Scientist: The target is a YciI family protein from Corynebacterium massiliense. What is the site like?

Colleague: It combines a β-strand available for backbone pairing with a neighbouring loop and helices, and it offers both hydrophobic side chains and several arginines. The structures and binding effects here are all computational estimates, which only experiments could confirm.

Scientist: The target sequence is: MTYFVVSYSYRADNPRLDALLSQHDAYVRELASAGHIVAAGPLTDSAGGTLIIVKLPADTSAADTPAGVLELLADDPLIKAGVVTQRCVRRWEPAQL

The starting design, an 81-residue minibinder, is: MKVELPPKPPGATETFEAGDYTVTVTYAIIIDEDGIRQYAVIADFELPDEVRVYNVYYEDPSEAEAALEELARIIEEVANQ

Computed backbone of the complex, before any changes:
Amino acid sequence: MTYFVVSYSYRADNPRLDALLSQHDAYVRELASAGHIVAAGPLTDSAGGTLIIVKLPADTSAADTPAGVLELLADDPLIKAGVVTQRCVRRWEPAQL
Amino acid sequence: MKVELPPKPPGATETFEAGDYTVTVTYAIIIDEDGIRQYAVIADFELPDEVRVYNVYYEDPSEAEAALEELARIIEEVANQ
């Protein structure tokens, strides 16, 4: 398994953000049902944003890459609505706890 | 090196090498949640284990085109170091 930490940043104070976050939650739950999401949720500090932990099979090079994670998440309602100003995808090796 | 801007919408994408980065620039039209046309400048800065994507949206296409020109200058500067 290959793991990635994904973060989104938003445009400041969008009045539609709560509704878009509800649509985003439904989208993430569907991907979690497919086995691709380990955890997801809002960052609650003043900067805000969203954190998503992605898990992919360690297989062919295109799918288990940062760019492959962007493609996996491309239909996210938050992305499609244009409220996300920055995305960061980073490869991550979780410790066994 | 010489950086050429993407063609105007719809959806041109150009890829550049700049230092250790692969940089992909997209110029596109999208319709936002309110149905408003936005001119999107999207820049992907990719390393083997990381990608950062910046999305900037403009209602005025001349502002988007100015942003593309500035981005091209930045990419050229990085690539020529």

How do they meet?

Colleague: The binder's fourth strand and the loop before it run along target residues Thr85 to Arg91, joined by backbone hydrogen bonds. Binder residues 33 and 34 reach toward the helix carrying the target's Arg16 and Leu20. Each design is compared with the template, the best design so far, beginning with this one.

Scientist: What does Glu33Lys/Asp49Ser do? The binder's Glu33 lies against the target's Arg16 and Leu20, while Asp49 has a salt bridge and a backbone hydrogen bond to target Arg91.

Colleague: The pair is predicted to diminish binding. Lys33 touches the target's Ala81 and Arg16, bringing positive charges together. Ser49 keeps the backbone bond but loses the salt bridge. Either change could be responsible.

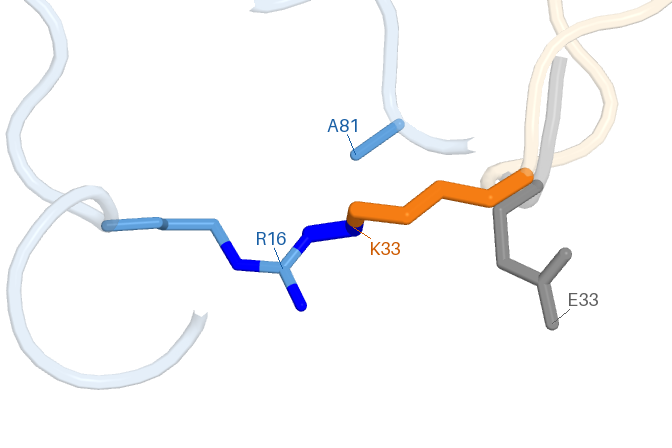
Glu33Lys near target Arg16 and Ala81, with the old binder overlaid on the new pose, the old side chain gray, the new one orange and target residues blue. Only one of the repeated predictions is pictured each time, with dashes for its possible hydrogen bonds; some don't hold up in repeat predictions, and the text doesn't count them.

Scientist: And Arg52Leu/Tyr54His? Both are in the pairing strand, where Arg52 meets the target's Cys88 and Tyr54 its Gln86.

Colleague: Binding is predicted to diminish. Leu52 touches Cys88 and Gln86, and His54 still reaches Gln86, so the contacts offer no clear explanation. The smaller histidine may cover less surface, but the two mutations cannot be separated here.

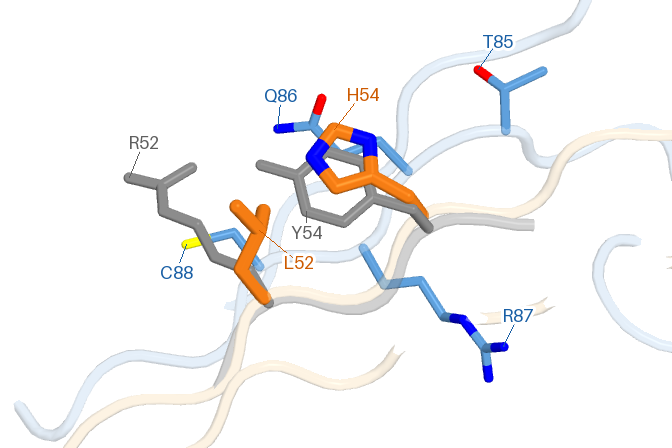
Arg52Leu/Tyr54His beside target residues Thr85 to Cys88.

Scientist: What about Glu50Val/Arg52Phe? Glu50 rests against the target's Arg90, and Arg52 against its Cys88.

Colleague: Predicted binding is essentially unchanged, so the template stays. Val50 and Phe52 keep the same partners, which suggests that these contacts don't depend on charge.

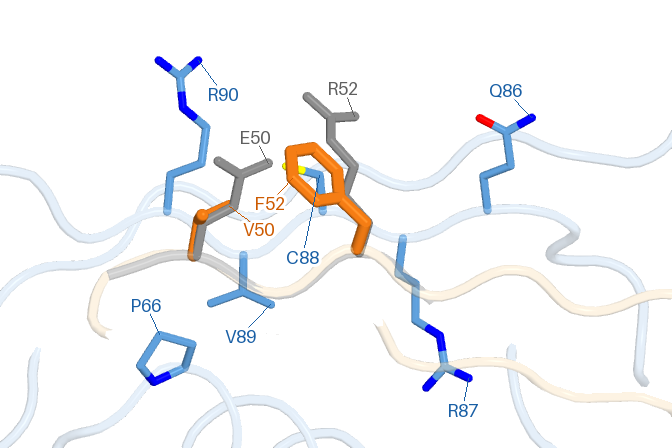
Glu50Val/Arg52Phe with target Pro66 and Gln86 to Arg90.

Scientist: Suppose Glu50Arg reverses the charge next to the target's Arg90.

Colleague: That is predicted to leave binding about the same. Arg50 still lies along Arg90, although the binder's Asp49 loses its salt bridge to target Arg91. Neither that bridge nor the charge at position 50 seems decisive.

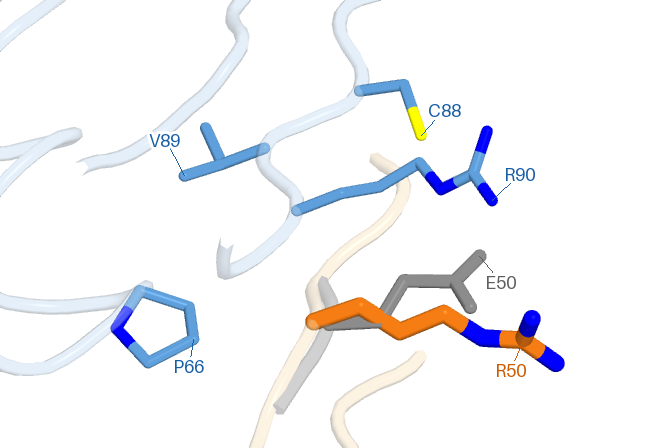
Glu50Arg with target Pro66, Cys88, Val89 and Arg90.

Scientist: Farther along the strand, Tyr57 touches the target's Gly82. What comes of Tyr57Phe?

Colleague: No real change in binding is predicted. Phe57 contacts Gly82 and Ala81, and the binder's Asn55 gains a hydrogen bond to the backbone of target Val84. The hydroxyl appears dispensable in this template.

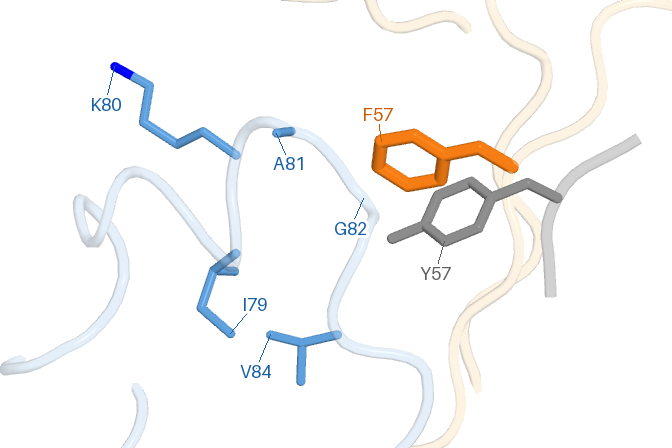
Tyr57Phe near target Ile79 to Gly82 and Val84.

Scientist: The binder's Asp34 forms a salt bridge with target Arg16. How does Asp34Trp fare?

Colleague: It comes out level with the template in predicted binding. The bridge is gone, and Trp34 leans on the target's Pro15. Perhaps the new contact compensates, or the bridge contributes little, as is common for ion pairs exposed to water.

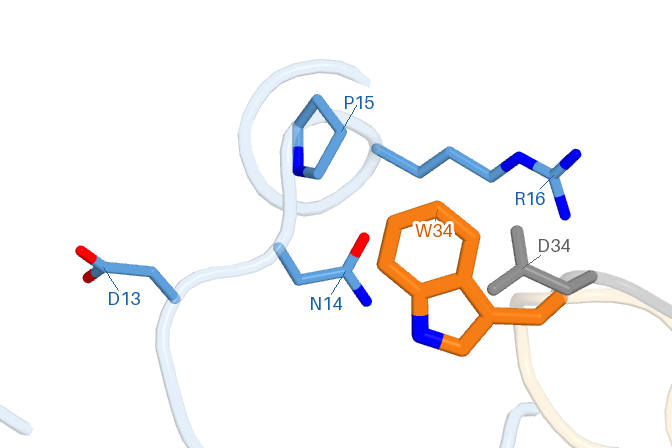
Asp34Trp beside target Asp13 to Arg16, with the old binder overlaid on the new pose.

Scientist: What happens with Glu33Arg, replacing the glutamate that lies against target Arg16 and Leu20?

Colleague: The mutation is predicted to diminish binding. Arg33 touches the target's Leu20 and Ala81, but its charge sits close to Arg16. Lysine has the same problem, so repulsion is a likely cause, and this time there is no second mutation to consider.

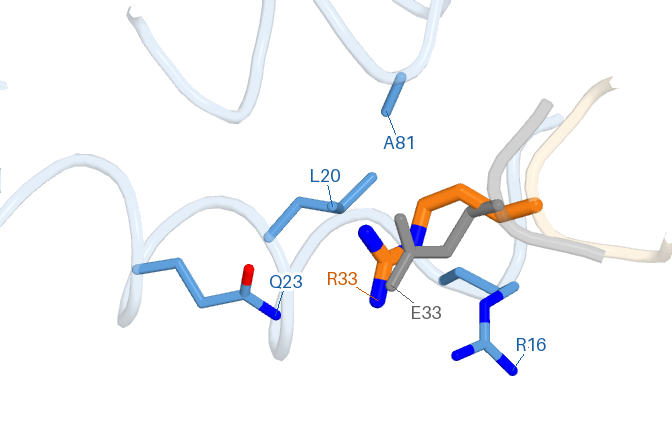
Glu33Arg among target Arg16, Leu20, Gln23 and Ala81.

Scientist: Val53 sits against the target's Leu70 and Arg87 and bonds to the Arg87 backbone. What does Val53Thr do?

Colleague: It is predicted to diminish binding. Thr53 keeps the backbone bond but loses the packing against both residues. Threonine has nearly valine's shape, with a hydroxyl in place of a methyl group, so this spot probably needs a nonpolar surface.

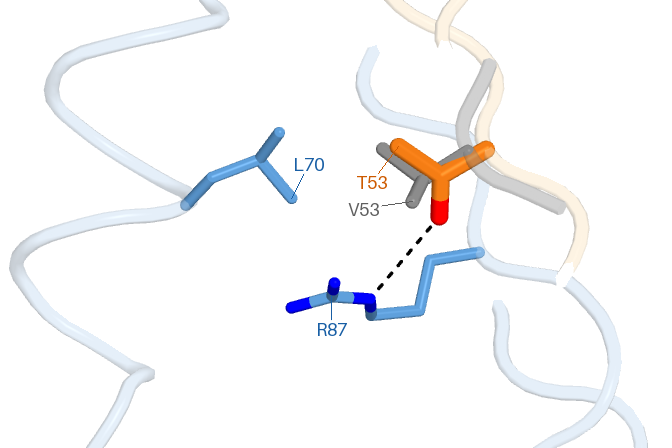
Val53Thr with target Leu70 and Arg87.

Scientist: How about Glu50Met/Asn55Leu? Glu50 contacts target Arg90. Asn55 touches target Thr85, pairs with its backbone and hydrogen-bonds to Arg87.

Colleague: Binding is predicted to hold steady. Met50 reaches Cys88 as well as Arg90, and the binder's Arg52 gains a hydrogen bond to target Gln86. Leu55 keeps only the backbone bond. The gains and losses may cancel, and the starting design remains the template.

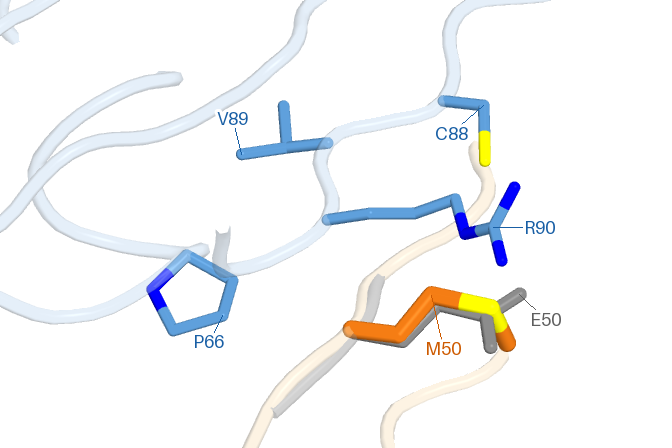
Glu50Met with target Pro66, Cys88, Val89 and Arg90.

Scientist: And Glu33Tyr, again at the position facing target Arg16 and Leu20?

Colleague: This is predicted to boost binding, and it becomes the template. Tyr33 contacts the target's Arg11, Asn14, Arg16 and Val83, and its backbone hydrogen-bonds to Arg16 and to the Ala81 backbone. The binder's Asp32 also gains a salt bridge to Arg11. A broad, uncharged ring can plausibly cover more of this surface without repelling the arginines.

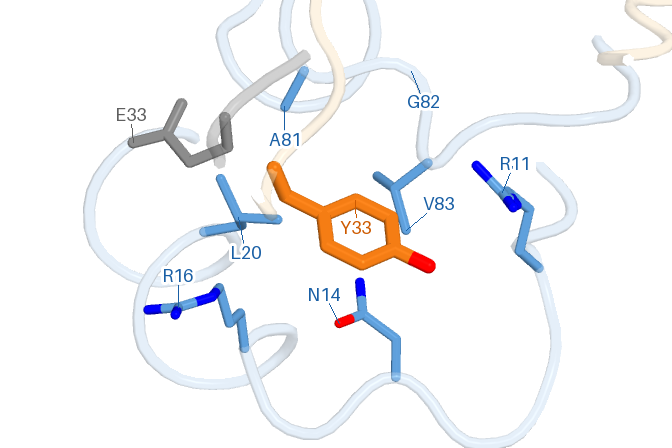
Glu33Tyr among target Arg11, Asn14, Arg16, Leu20 and Ala81 to Val83.

Scientist: With Tyr33 in place, what does Leu47Asn do? Leu47, in the binder's third strand, only grazes the target's Pro66.

Colleague: Predicted binding diminishes. Asn47 is just as peripheral, but contacts shift elsewhere. Tyr33 loses its contact with target Arg11 and its bond to Ala81, Asn55 loses its bond to Arg87, and the binder's Arg52 nears the like-charged Arg90. A new backbone bond from binder Pro48 to target Arg91 evidently doesn't compensate. Leucine may help support the binder's own sheet.

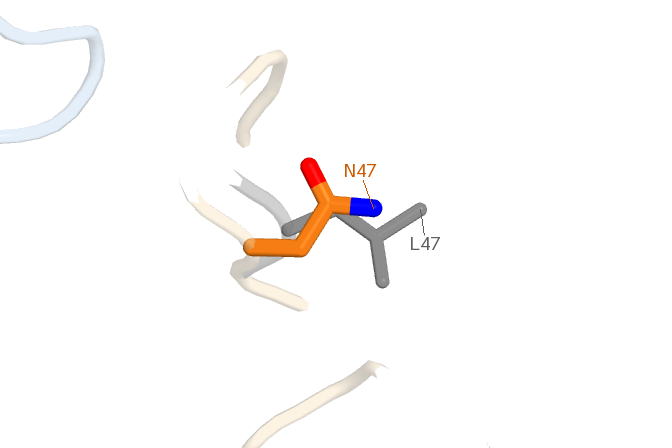
Leu47Asn, with no target residue near enough to be drawn.

Scientist: What about Asn55Phe/Tyr57Glu? Asn55 engages target Thr85 and Arg87. In this template, Tyr57 touches target Arg11 and Gly82 and hydrogen-bonds to the Val84 backbone.

Colleague: Together they are predicted to diminish binding. Phe55 keeps the Thr85 backbone bond and touches Gly82, but Glu57 hardly reaches the target. The Asp32 salt bridge goes too, as do Tyr33's contacts with Arg11 and Asn14. Losing the ring at 57 is a plausible cause, though Phe55 may contribute.

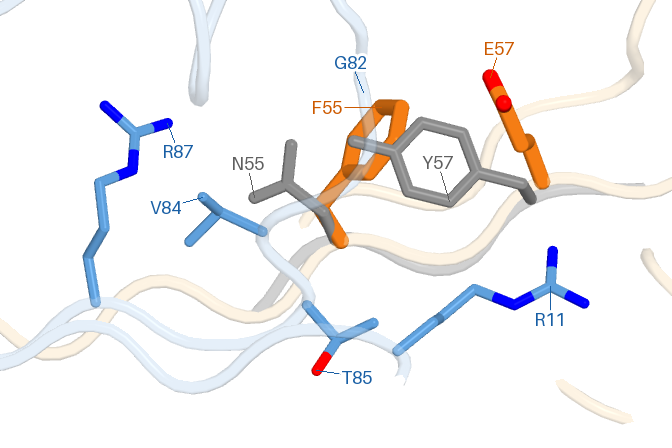
Asn55Phe/Tyr57Glu with target Arg11, Gly82, Val84, Thr85 and Arg87.

Scientist: Asp32Glu lengthens the binder side chain that forms the salt bridge to target Arg11. What follows?

Colleague: It is predicted to boost binding, so it joins Tyr33 in the template. Glu32 itself makes no lasting contact with the target. Tyr33 leaves Arg11, Asn14 and Arg16, and now hydrogen-bonds to the target's Gln23 and touches Lys80. The binder's Ile31 also meets target Gly82. The benefit probably comes from these neighbours settling differently.

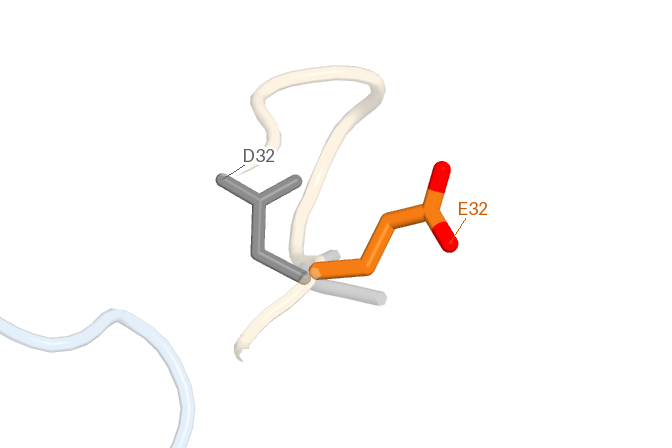
Asp32Glu, with the old binder overlaid on the new pose and no target residue close enough to show.

Scientist: What does Phe45Leu/Ala64Phe do? Phe45 is in the binder's third strand and Ala64 in its helix, and neither consistently touches the target.

Colleague: The pair is predicted to boost binding and is carried forward. Neither new residue engages the target, and the only added contact is between binder Asn55 and target Thr85. That explains little, though altered packing within the binder might position the pairing strand better.

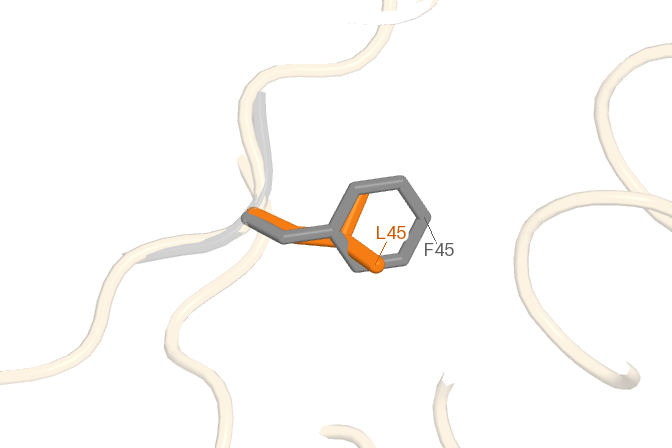
Phe45Leu, with no target residue within drawing range.

Scientist: Then what if Phe64Ala restores the alanine at that helix position, away from the interface?

Colleague: Predicted binding stays about the same, and the template keeps Phe64. Ala64 doesn't engage the target either. Since this design retains Leu45, the earlier gain most likely comes from Phe45Leu.

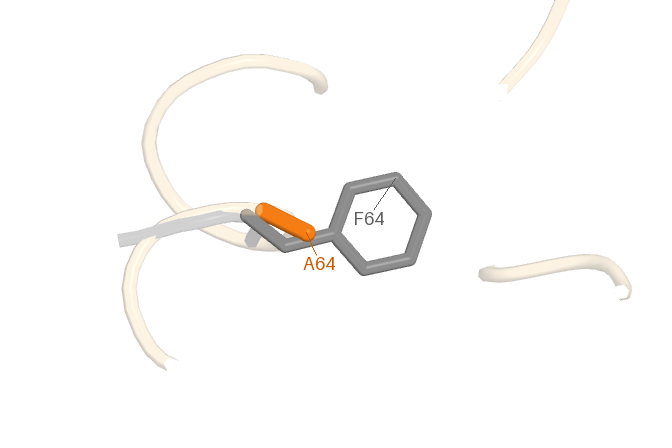
Phe64Ala, with no target residue nearby to draw.

Scientist: And Val53Asp/Tyr54His? Val53 lies against the target's Leu70 and Arg87, and Tyr54 against its Gln86.

Colleague: This is predicted to diminish binding sharply. Asp53 keeps the backbone pairing and forms a salt bridge with Arg87, but loses Leu70, while His54 still touches Gln86. As with threonine, a polar group beside Leu70 is probably costly, and a charged one more so. His54 may share the blame, since it appears in both this design and an earlier one with diminished predicted binding.

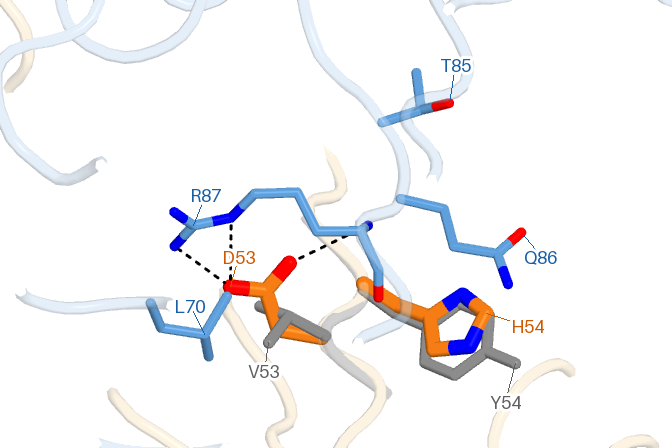
Val53Asp/Tyr54His with target Leu70 and Thr85 to Arg87.

Scientist: Which design is best overall?

Colleague: The one carrying Asp32Glu/Glu33Tyr/Phe45Leu/Ala64Phe. It is predicted to boost binding greatly over the start, and its interface is modelled with confidence. Its sequence is: MKVELPPKPPGATETFEAGDYTVTVTYAIIIEYDGIRQYAVIADLELPDEVRVYNVYYEDPSEFEAALEELARIIEEVANQ

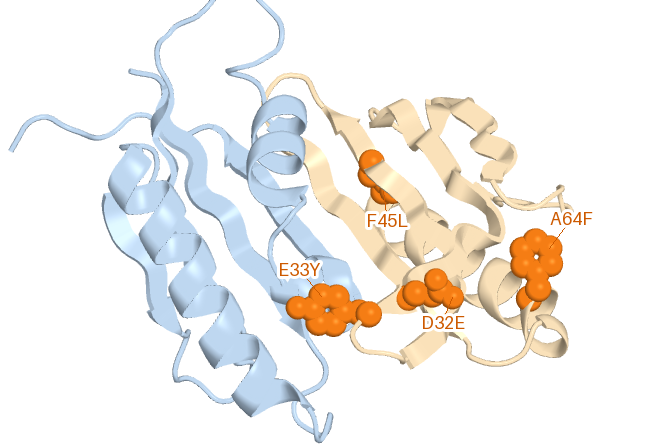
The final complex, with the target pale blue, the binder pale orange and side chains that differ from the start as orange spheres.

Scientist: So what does this target want from a binder?

Colleague: The predictions favor an extended backbone pairing, with binder residues 49, 51, 53 and 55 bonded to target Arg91, Val89, Arg87 and Thr85. Nonpolar side chains cover the adjoining patch: Val51 meets the target's Pro66, Leu70 and Val89, though it is never varied, and Val53 meets Leu70 and Arg87.

They also favor tyrosine at binder position 33, which ends up against target Leu20, Lys80 and Ala81 and hydrogen-bonded to Gln23. An aromatic ring at 57 near target Gly82 and tyrosine at 54 seem worth keeping. Glu32, Leu45 and Leu47 appear to help indirectly, while positions 34, 50 and 52 look more tolerant.

They argue against a positive charge at 33 near target Arg16, and against polar residues at 53 or 47. Despite the target's many arginines, a salt bridge looks like a poor trade for hydrophobic contact with Leu70.